Interviewer: The starting design is a 74-residue minibinder: SEVGELIARIFWRLFELVTDELIDEAIDYLEEALEELEEEAEKVDEEDRERIESTIEFLEEILEELKEKRAEQQ

Its target is a DUF1398 domain-containing protein from Asticcacaulis: MDAHIVESTLKLSLAEQITFPEVVMRLAQSGTERYLVDIPGQRHLAWGTDGSSHVGAYDYDAGDIPLTFDAAAVKSAITDIQHGRIKYLTFMDLIVRAGCCHYWVFISGRQAIYFGRDGSQHIEHFPSAS

A model of the two together, with the target as the first chain:
């Protein structure tokens, strides 16, 4: 896995210069199998198909995250960002307010999973192009 | 946005083709997508044009990598 591309890609995403489809494509080309955004920990973890791993800073300050997880609010935020109605930092604010404390992206599995503090979850499959 | 939706459609389709190891189809699709992006860049404001041009640059790198991969398999 090319950790340099992982870092640059996630920085571009935080800067709202690229969107999630491009993040996925860039990370797939770097040999990334899956990654985690640990929101209270202000870090990301990435794992390569070659068994490598990487930990980097994720510069987003969430503040307090609710104990309750509102999956419908998470789904609404995902729909809004997919349709271009909001940008990434607003999306992050909305999912945090809904109780999301970390999320996983499984590139080979074509899905993302958003977790609450008690293990509640929302599973979002990647959009189909065909 | 209309530009954002176009870019998203291209990346999701390319991701499907690349991950399914359909290299010839990915190359053909990517060449068509680059032509569409170049045409769209002429029709939009400066902010959207800069986004499209950055996307073209990245997709051209992917195209070269796919062509090299295809050549290595032959």
């Amino acid at each position: 896995m090319d950790a340099h591309i992982v870092e640059s890609t996630l920085k571009l995403s935080l800067a709202e210069q690229i969107t999630f489809p491009e993040v996925v494509m860039r990370l797939a080309q770097s040999g990334t199998e899956r990654y985690l955004v640990d929101i209270p920990g202000q870090r990301h973890l990435a794992w390569g198909t070659d068994g490598s791993s990487h930990v980097g800073a994720y510069d987003y300050d969430a503040g307090d995250i609710p104990l309750t997880f509102d999956a419908a609010a998470v789904k609404s935020a995902i729909t809004d960002i997919q349709h271009g109605r909001i940008k990434y930092l607003t999306f992050m604010d909305l999912i945090v307010r809904a109780g999301c404390c970390h999320y996983w992206v499984f590139i080979s599995g074509r899905q993302a999973i958003y977790f609450g503090r008690d293990g509640s979850q929302h599973i979002e499959h990647f959009p189909s192009a065909s | 946005s209309e530009v954002g939706e176009l870019i998203a459609r291209i990346f999701w389709r390319l991701f499907e083709l690349v991950t399914d190891e359909l290299i010839d189809e990915a190359i053909d699709y990517l060449e068509e997508a680059l032509e569409e992006l170049e045409e769209e860049a002429e029709k939009v404001d400066e902010e959207d044009r800069e986004r499209i041009e950055s996307t073209i640059e990245f997709l051209e790198e992917i195209l070269e990598e796919l062509k090299e991969k295809r050549a290595e398999q032959q």

How does the binder sit?

Designer: Mostly on helix 1, where W12 lies against target F20, P21, V24, F126 and P127. Binder F11, L14, F15 and V18 gather around target M25, while T19 and D20 make polar contacts with target R110. Helix 3 adds F58, I62 and E65 along target M25, R26 and Q29. These structures and all effects on binding are computed, not measured.

Interviewer: Call the best design so far the template. What do W12V, F15I and T19E do to it?

Designer: Predicted binding is much weaker, and the pose shifts. V12 reaches only target P127 and A129, and I15 loses target I107, R110 and F126. E19 forms a salt bridge with target R110, apparently too little to offset the lost nonpolar contact.

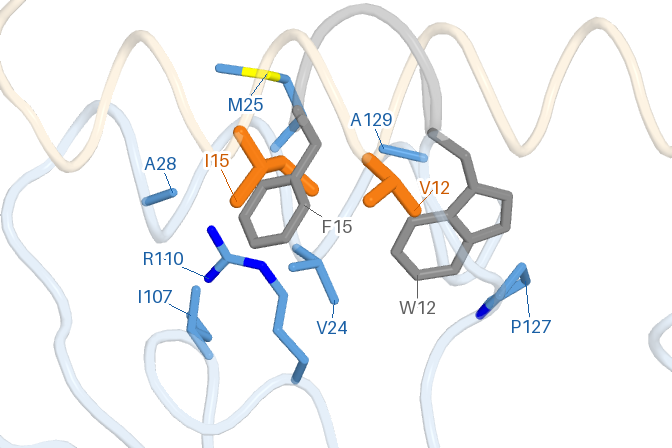
F15I and W12V are shown near target V24, M25 and P127, with old side chains gray, new ones orange and target residues blue. Each close-up shows one of several predicted models, with close polar atoms joined by dashes; some don't hold up in repeat predictions, and the text doesn't count them.

Interviewer: What about F11M, F15L and I62V?

Designer: The combination is computed to be favorable and becomes the template. M11 keeps target P21, E22 and M25, L15 keeps target V24, M25 and F126, and V62 retains only target Q29. Binder A8 now meets target P21, and T55 hydrogen-bonds to target E22. Slimmer side chains may let the helices settle better, though no single substitution can take the credit.

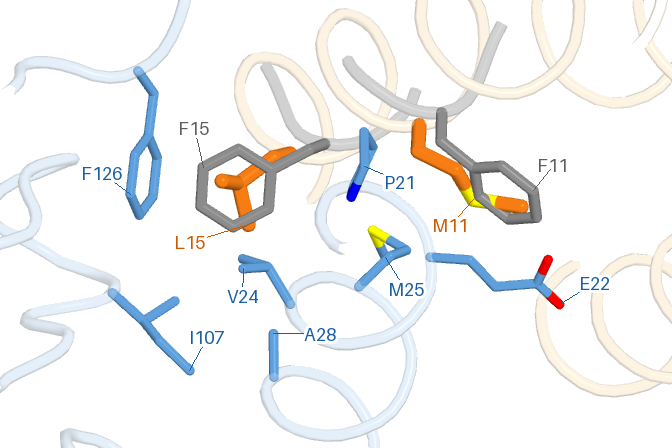
F15L and F11M appear beside target P21, E22, V24, M25 and F126.

Interviewer: How do I7L, A8S and T55I fare?

Designer: Predicted binding is weaker, so they are dropped. S8 only grazes target P21, I55 cannot hydrogen-bond to target E22, and L7 has no lasting partner. Either loosened contact could contribute.

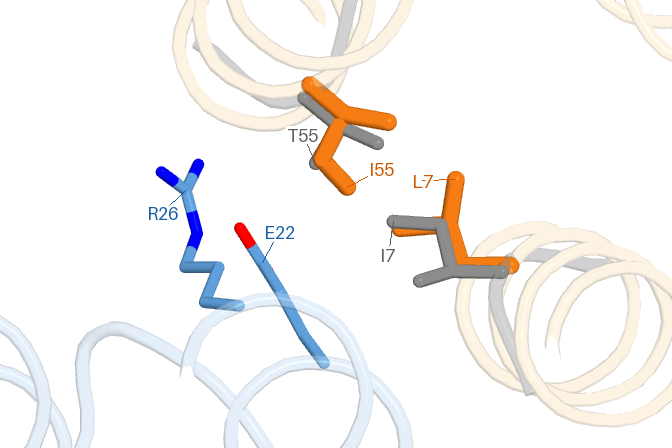
T55I and I7L are drawn with target E22 and R26.

Interviewer: And A8L with L14V, on helix 1?

Designer: That pair is computed to be strongly unfavorable. V14 still touches target M25, but L8 leaves target P21, the pose shifts, and W12 loses target V24 and A129. Leucine may be too bulky where alanine fits.

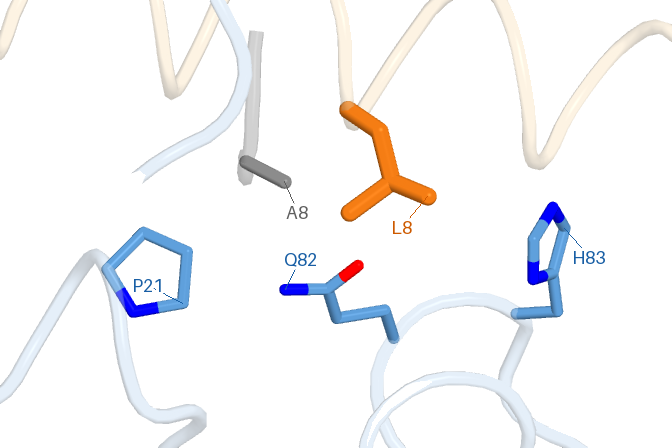
A8L is shown with target P21, Q82 and H83.

Interviewer: On helix 3, what comes of R51I and E65F?

Designer: They make predicted binding weaker. I51 loses a faint contact with target Q17 and T19, and F65 skims target Q29 as the glutamate does. The contacts don't explain the decline.

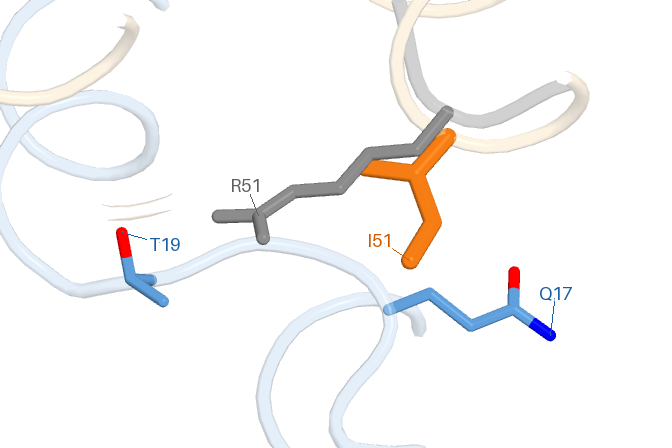
R51I appears with target Q17 and T19.

Interviewer: Suppose the substitutions are M11I, L15F and S54R.

Designer: Then predicted binding is far weaker. I11 keeps methionine's partners, F15 trades target F126 for A28 and I107, and R54 hydrogen-bonds to target Q17. Binder V18 loses target M25. Stiffer side chains at 11 and 15 may fit this patch less comfortably.

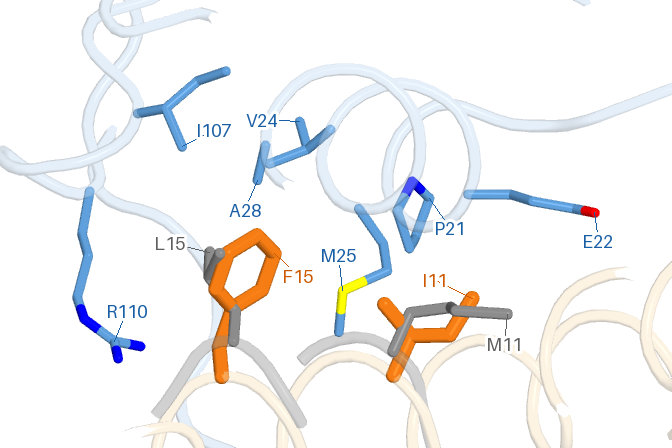
L15F and M11I are shown near target P21, V24, M25, A28 and I107.

Interviewer: What happens with E16V and F58I?

Designer: This round is computed to be highly unfavorable. F58 spans target M25, R26 and Q29, whereas I58 reaches only R26. V16 gains contact with target R110, but that probably cannot replace the ring's broad coverage of the target helix.

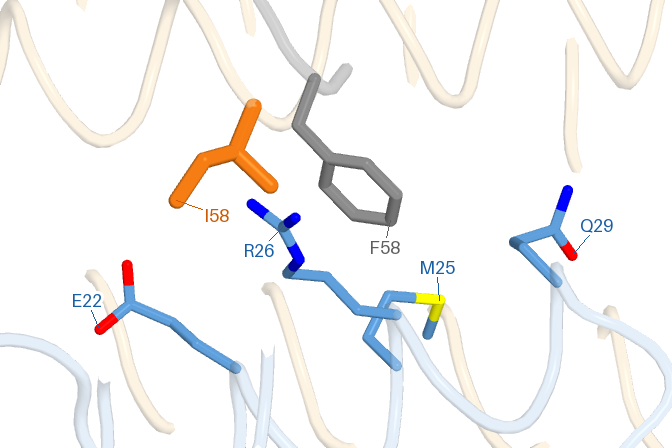
F58I is drawn beside target E22, M25, R26 and Q29.

Interviewer: And M11G, W12F and R51M?

Designer: Predicted binding is much weaker, and the binder cannot be placed reliably, so its new contacts are unknown. Glycine removes the side chain covering target P21, E22 and M25 and tends to destabilize helices, while phenylalanine offers less surface than tryptophan. Both may matter.

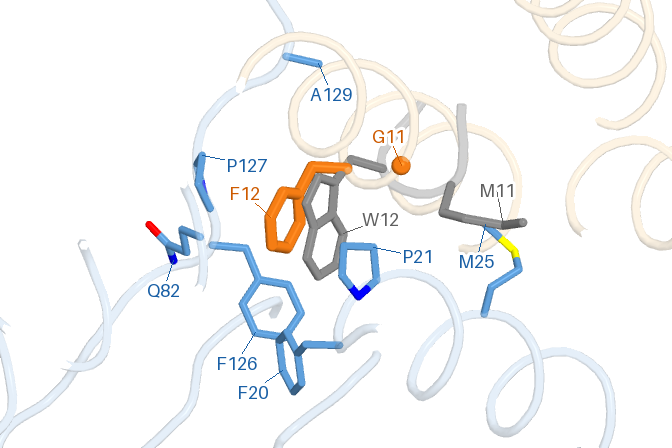
W12F and M11G appear with target F20, P21, M25 and F126.

Interviewer: How about tyrosines, W12Y and T55Y?

Designer: Together they are computed to be very unfavorable. Y12 keeps target P21, F126 and P127 but loses F20, V24 and A129, and Y55 gives up the hydrogen bond to target E22. A single ring seems unable to cover the site as tryptophan does.

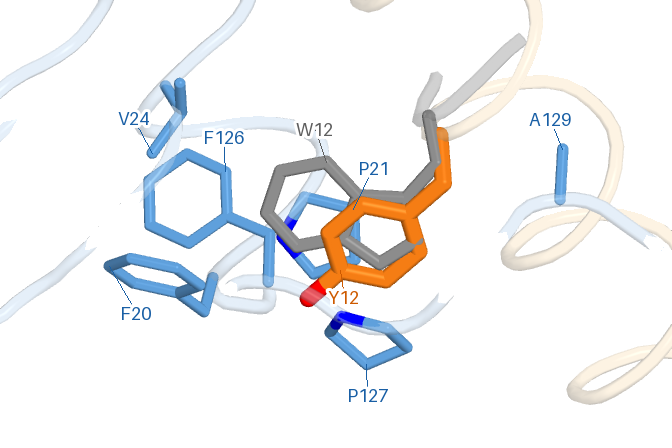
W12Y is shown among target F20, P21, V24, F126 and P127.

Interviewer: What do W12F, R51N and T55H give?

Designer: Far weaker predicted binding, with no trustworthy arrangement of the complex. Both rounds containing W12F end this way, which points to the tryptophan's hold between target F20 and F126, although other substitutions accompany it each time.

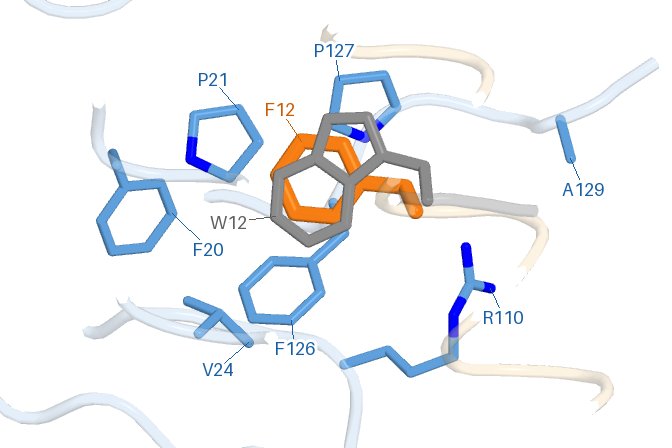
W12F is drawn with target F20, P21, V24 and F126.

Interviewer: Take R9A and M11Y, on helix 1.

Designer: Predicted binding is much weaker. A9 merely brushes target A129, and Y11 has the same partners as methionine. However, W12 loses target A129 and T55 loses its hydrogen bond to target E22, so the ring may disturb its neighbors.

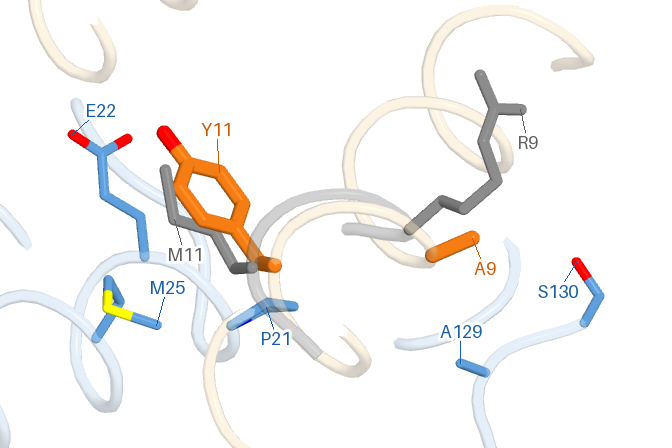
M11Y and R9A appear near target P21, E22, M25 and A129.

Interviewer: What about A8Y, S54Y and T55Y?

Designer: The set is computed to be strongly unfavorable. Y8 reaches target T19, P21 and Q82, Y54 hydrogen-bonds to target E22 and R26, and Y55 keeps the bond to E22. Yet W12 loses target V24 and A129, and V62 loses target Q29. The added bulk may win peripheral contacts at the expense of central ones.

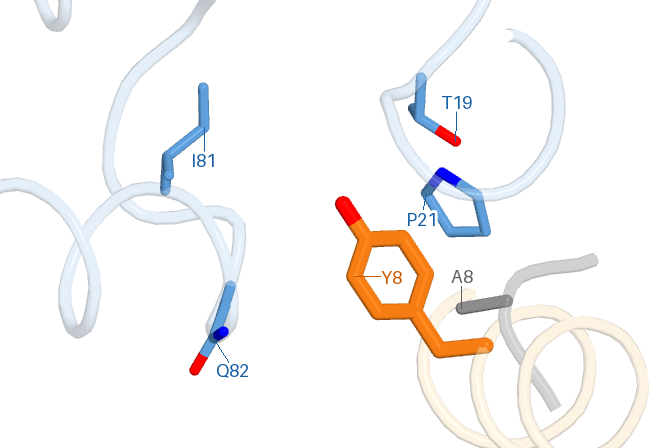
A8Y is shown with target T19, P21, I81 and Q82.

Interviewer: How do T19L and T55I turn out?

Designer: Predicted binding is stronger, and both enter the template. Binder T19 has no stable partner, but L19 rests on target S108 and R110, plausibly using the arginine's nonpolar stem. I55 touches target E22 without a hydrogen bond. D20 regains its salt bridge with target R110, and E65 its hydrogen bond to target Q29. T55I also features in an earlier losing round, so leucine is the likelier contributor, though it is never tested alone.

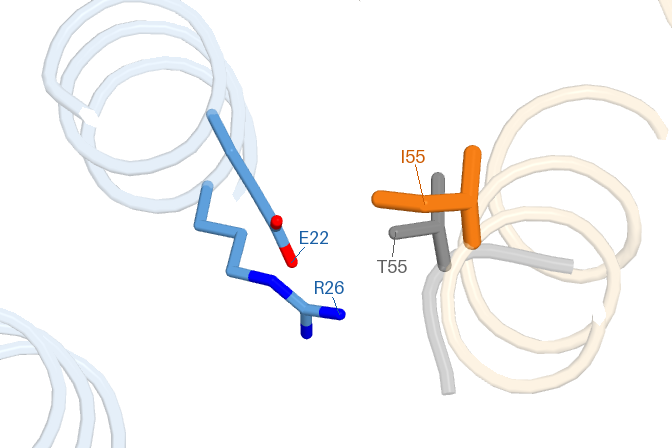
T55I is drawn beside target E22 and R26.

Interviewer: From that template, what do A8S, L19Q and E65S do?

Designer: Predicted binding is about unchanged, so the template stays. S8 still meets target P21, while S65 loses the hydrogen bond to target Q29. Q19 lies along target R110 and hydrogen-bonds to it and to the target I107 backbone, perhaps standing in for leucine's packing.

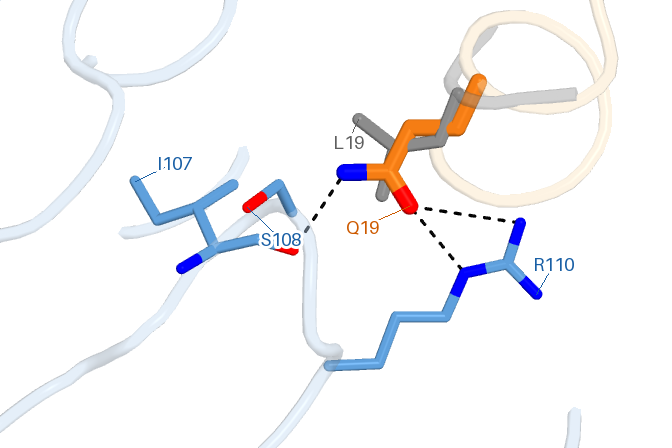
L19Q appears with target I107, S108 and R110.

Interviewer: And adding charges with I7D and V18K?

Designer: That is computed to be roughly neutral and is not kept. Neither template residue has a steady partner. D7 hydrogen-bonds to target T19 but sits near the like-charged target E22, while K18 touches target A28 and bonds to Q29. Repulsion and the cost of shedding water may cancel the gains.

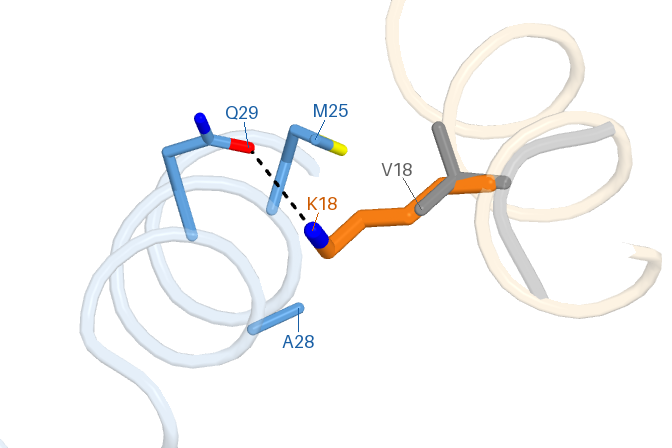
V18K is shown near target M25, A28 and Q29.

Interviewer: What follows from L19I and E65L?

Designer: Weaker predicted binding. I19 keeps target S108 and R110, but L65 cannot hydrogen-bond to target Q29. Since E65S loses that bond in a neutral round, isoleucine's branching or a nonpolar residue at 65 may matter more.

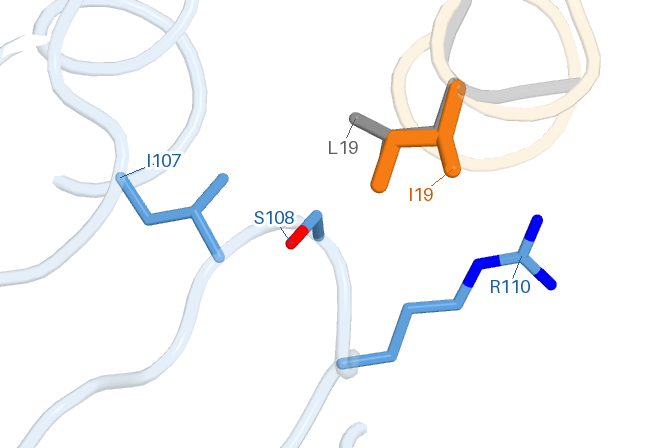
L19I is drawn against target I107, S108 and R110.

Interviewer: How about E16R, D20A and R51K?

Designer: Predicted binding holds about level, and the template stands. R16 gives up the hydrogen bond to the target A129 backbone and lies against target R110 despite their like charge. A20 loses the salt bridge, and K51 has no lasting contact. Those polar links look dispensable, perhaps because water competes for them.

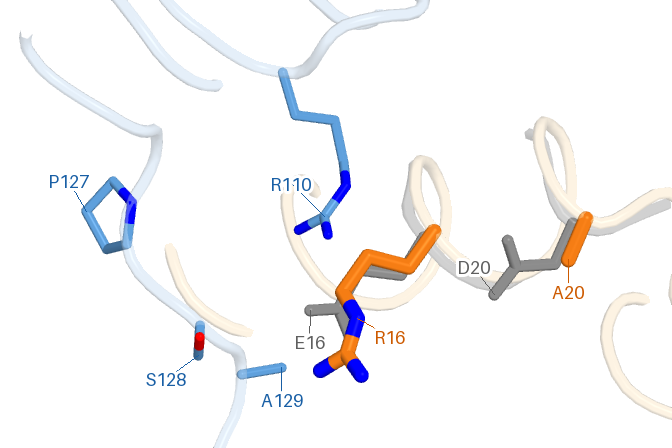
E16R and D20A appear with target R110 and A129.

Interviewer: And M11T, L19I and D20Y?

Designer: They are computed to be highly unfavorable. T11 falls short of target M25, A8 loses target P21, and W12 loses target V24. I19 swaps target S108 for I107, and Y20 hydrogen-bonds to target R110 in place of the salt bridge. Thinner central packing is a plausible cause.

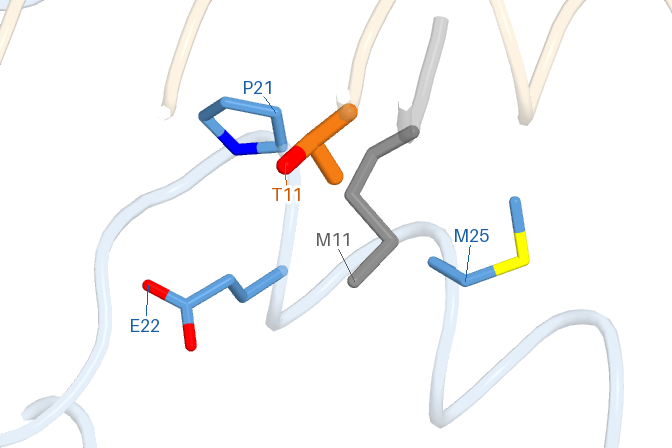
M11T is shown beside target P21, E22 and M25.

Interviewer: Which design is best overall?

Designer: The template carrying F11M, F15L, T19L, T55I and I62V. Its predicted binding is far stronger than the starting design's, and its interface is modelled with confidence. The sequence is: SEVGELIARIMWRLLELVLDELIDEAIDYLEEALEELEEEAEKVDEEDRERIESIIEFLEEVLEELKEKRAEQQ

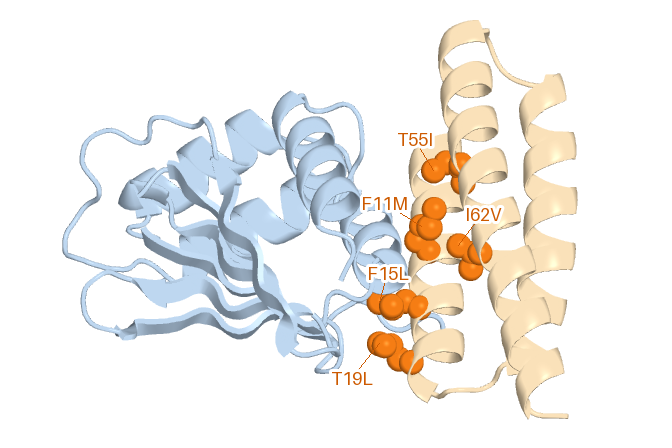
The whole final complex is shown with the target pale blue, the binder pale orange and side chains that differ from the start as orange spheres.

Interviewer: So what does this target want from a binder?

Designer: Because substitutions come in groups, each preference is an inference. The predictions favor a closely fitted nonpolar center, with binder W12 against target F20, P21, V24, F126 and P127. Beside it they favor a small residue at 8, flexible methionine at 11 and leucine at 15, the latter two joining binder L14 and F58 around target M25.

At the edge, leucine or glutamine at binder 19 suits the target loop by R110, and I55 and V62 fit against target E22 and Q29. The polar bonds from binder 16, 20 and 65 appear optional, though nonpolar residues at 65 occur only in losing rounds. The predictions argue against shrinking W12 or F58, crowding position 8, placing rings or beta-branched residues at 11, and trading central packing for extra hydrogen bonds at the rim.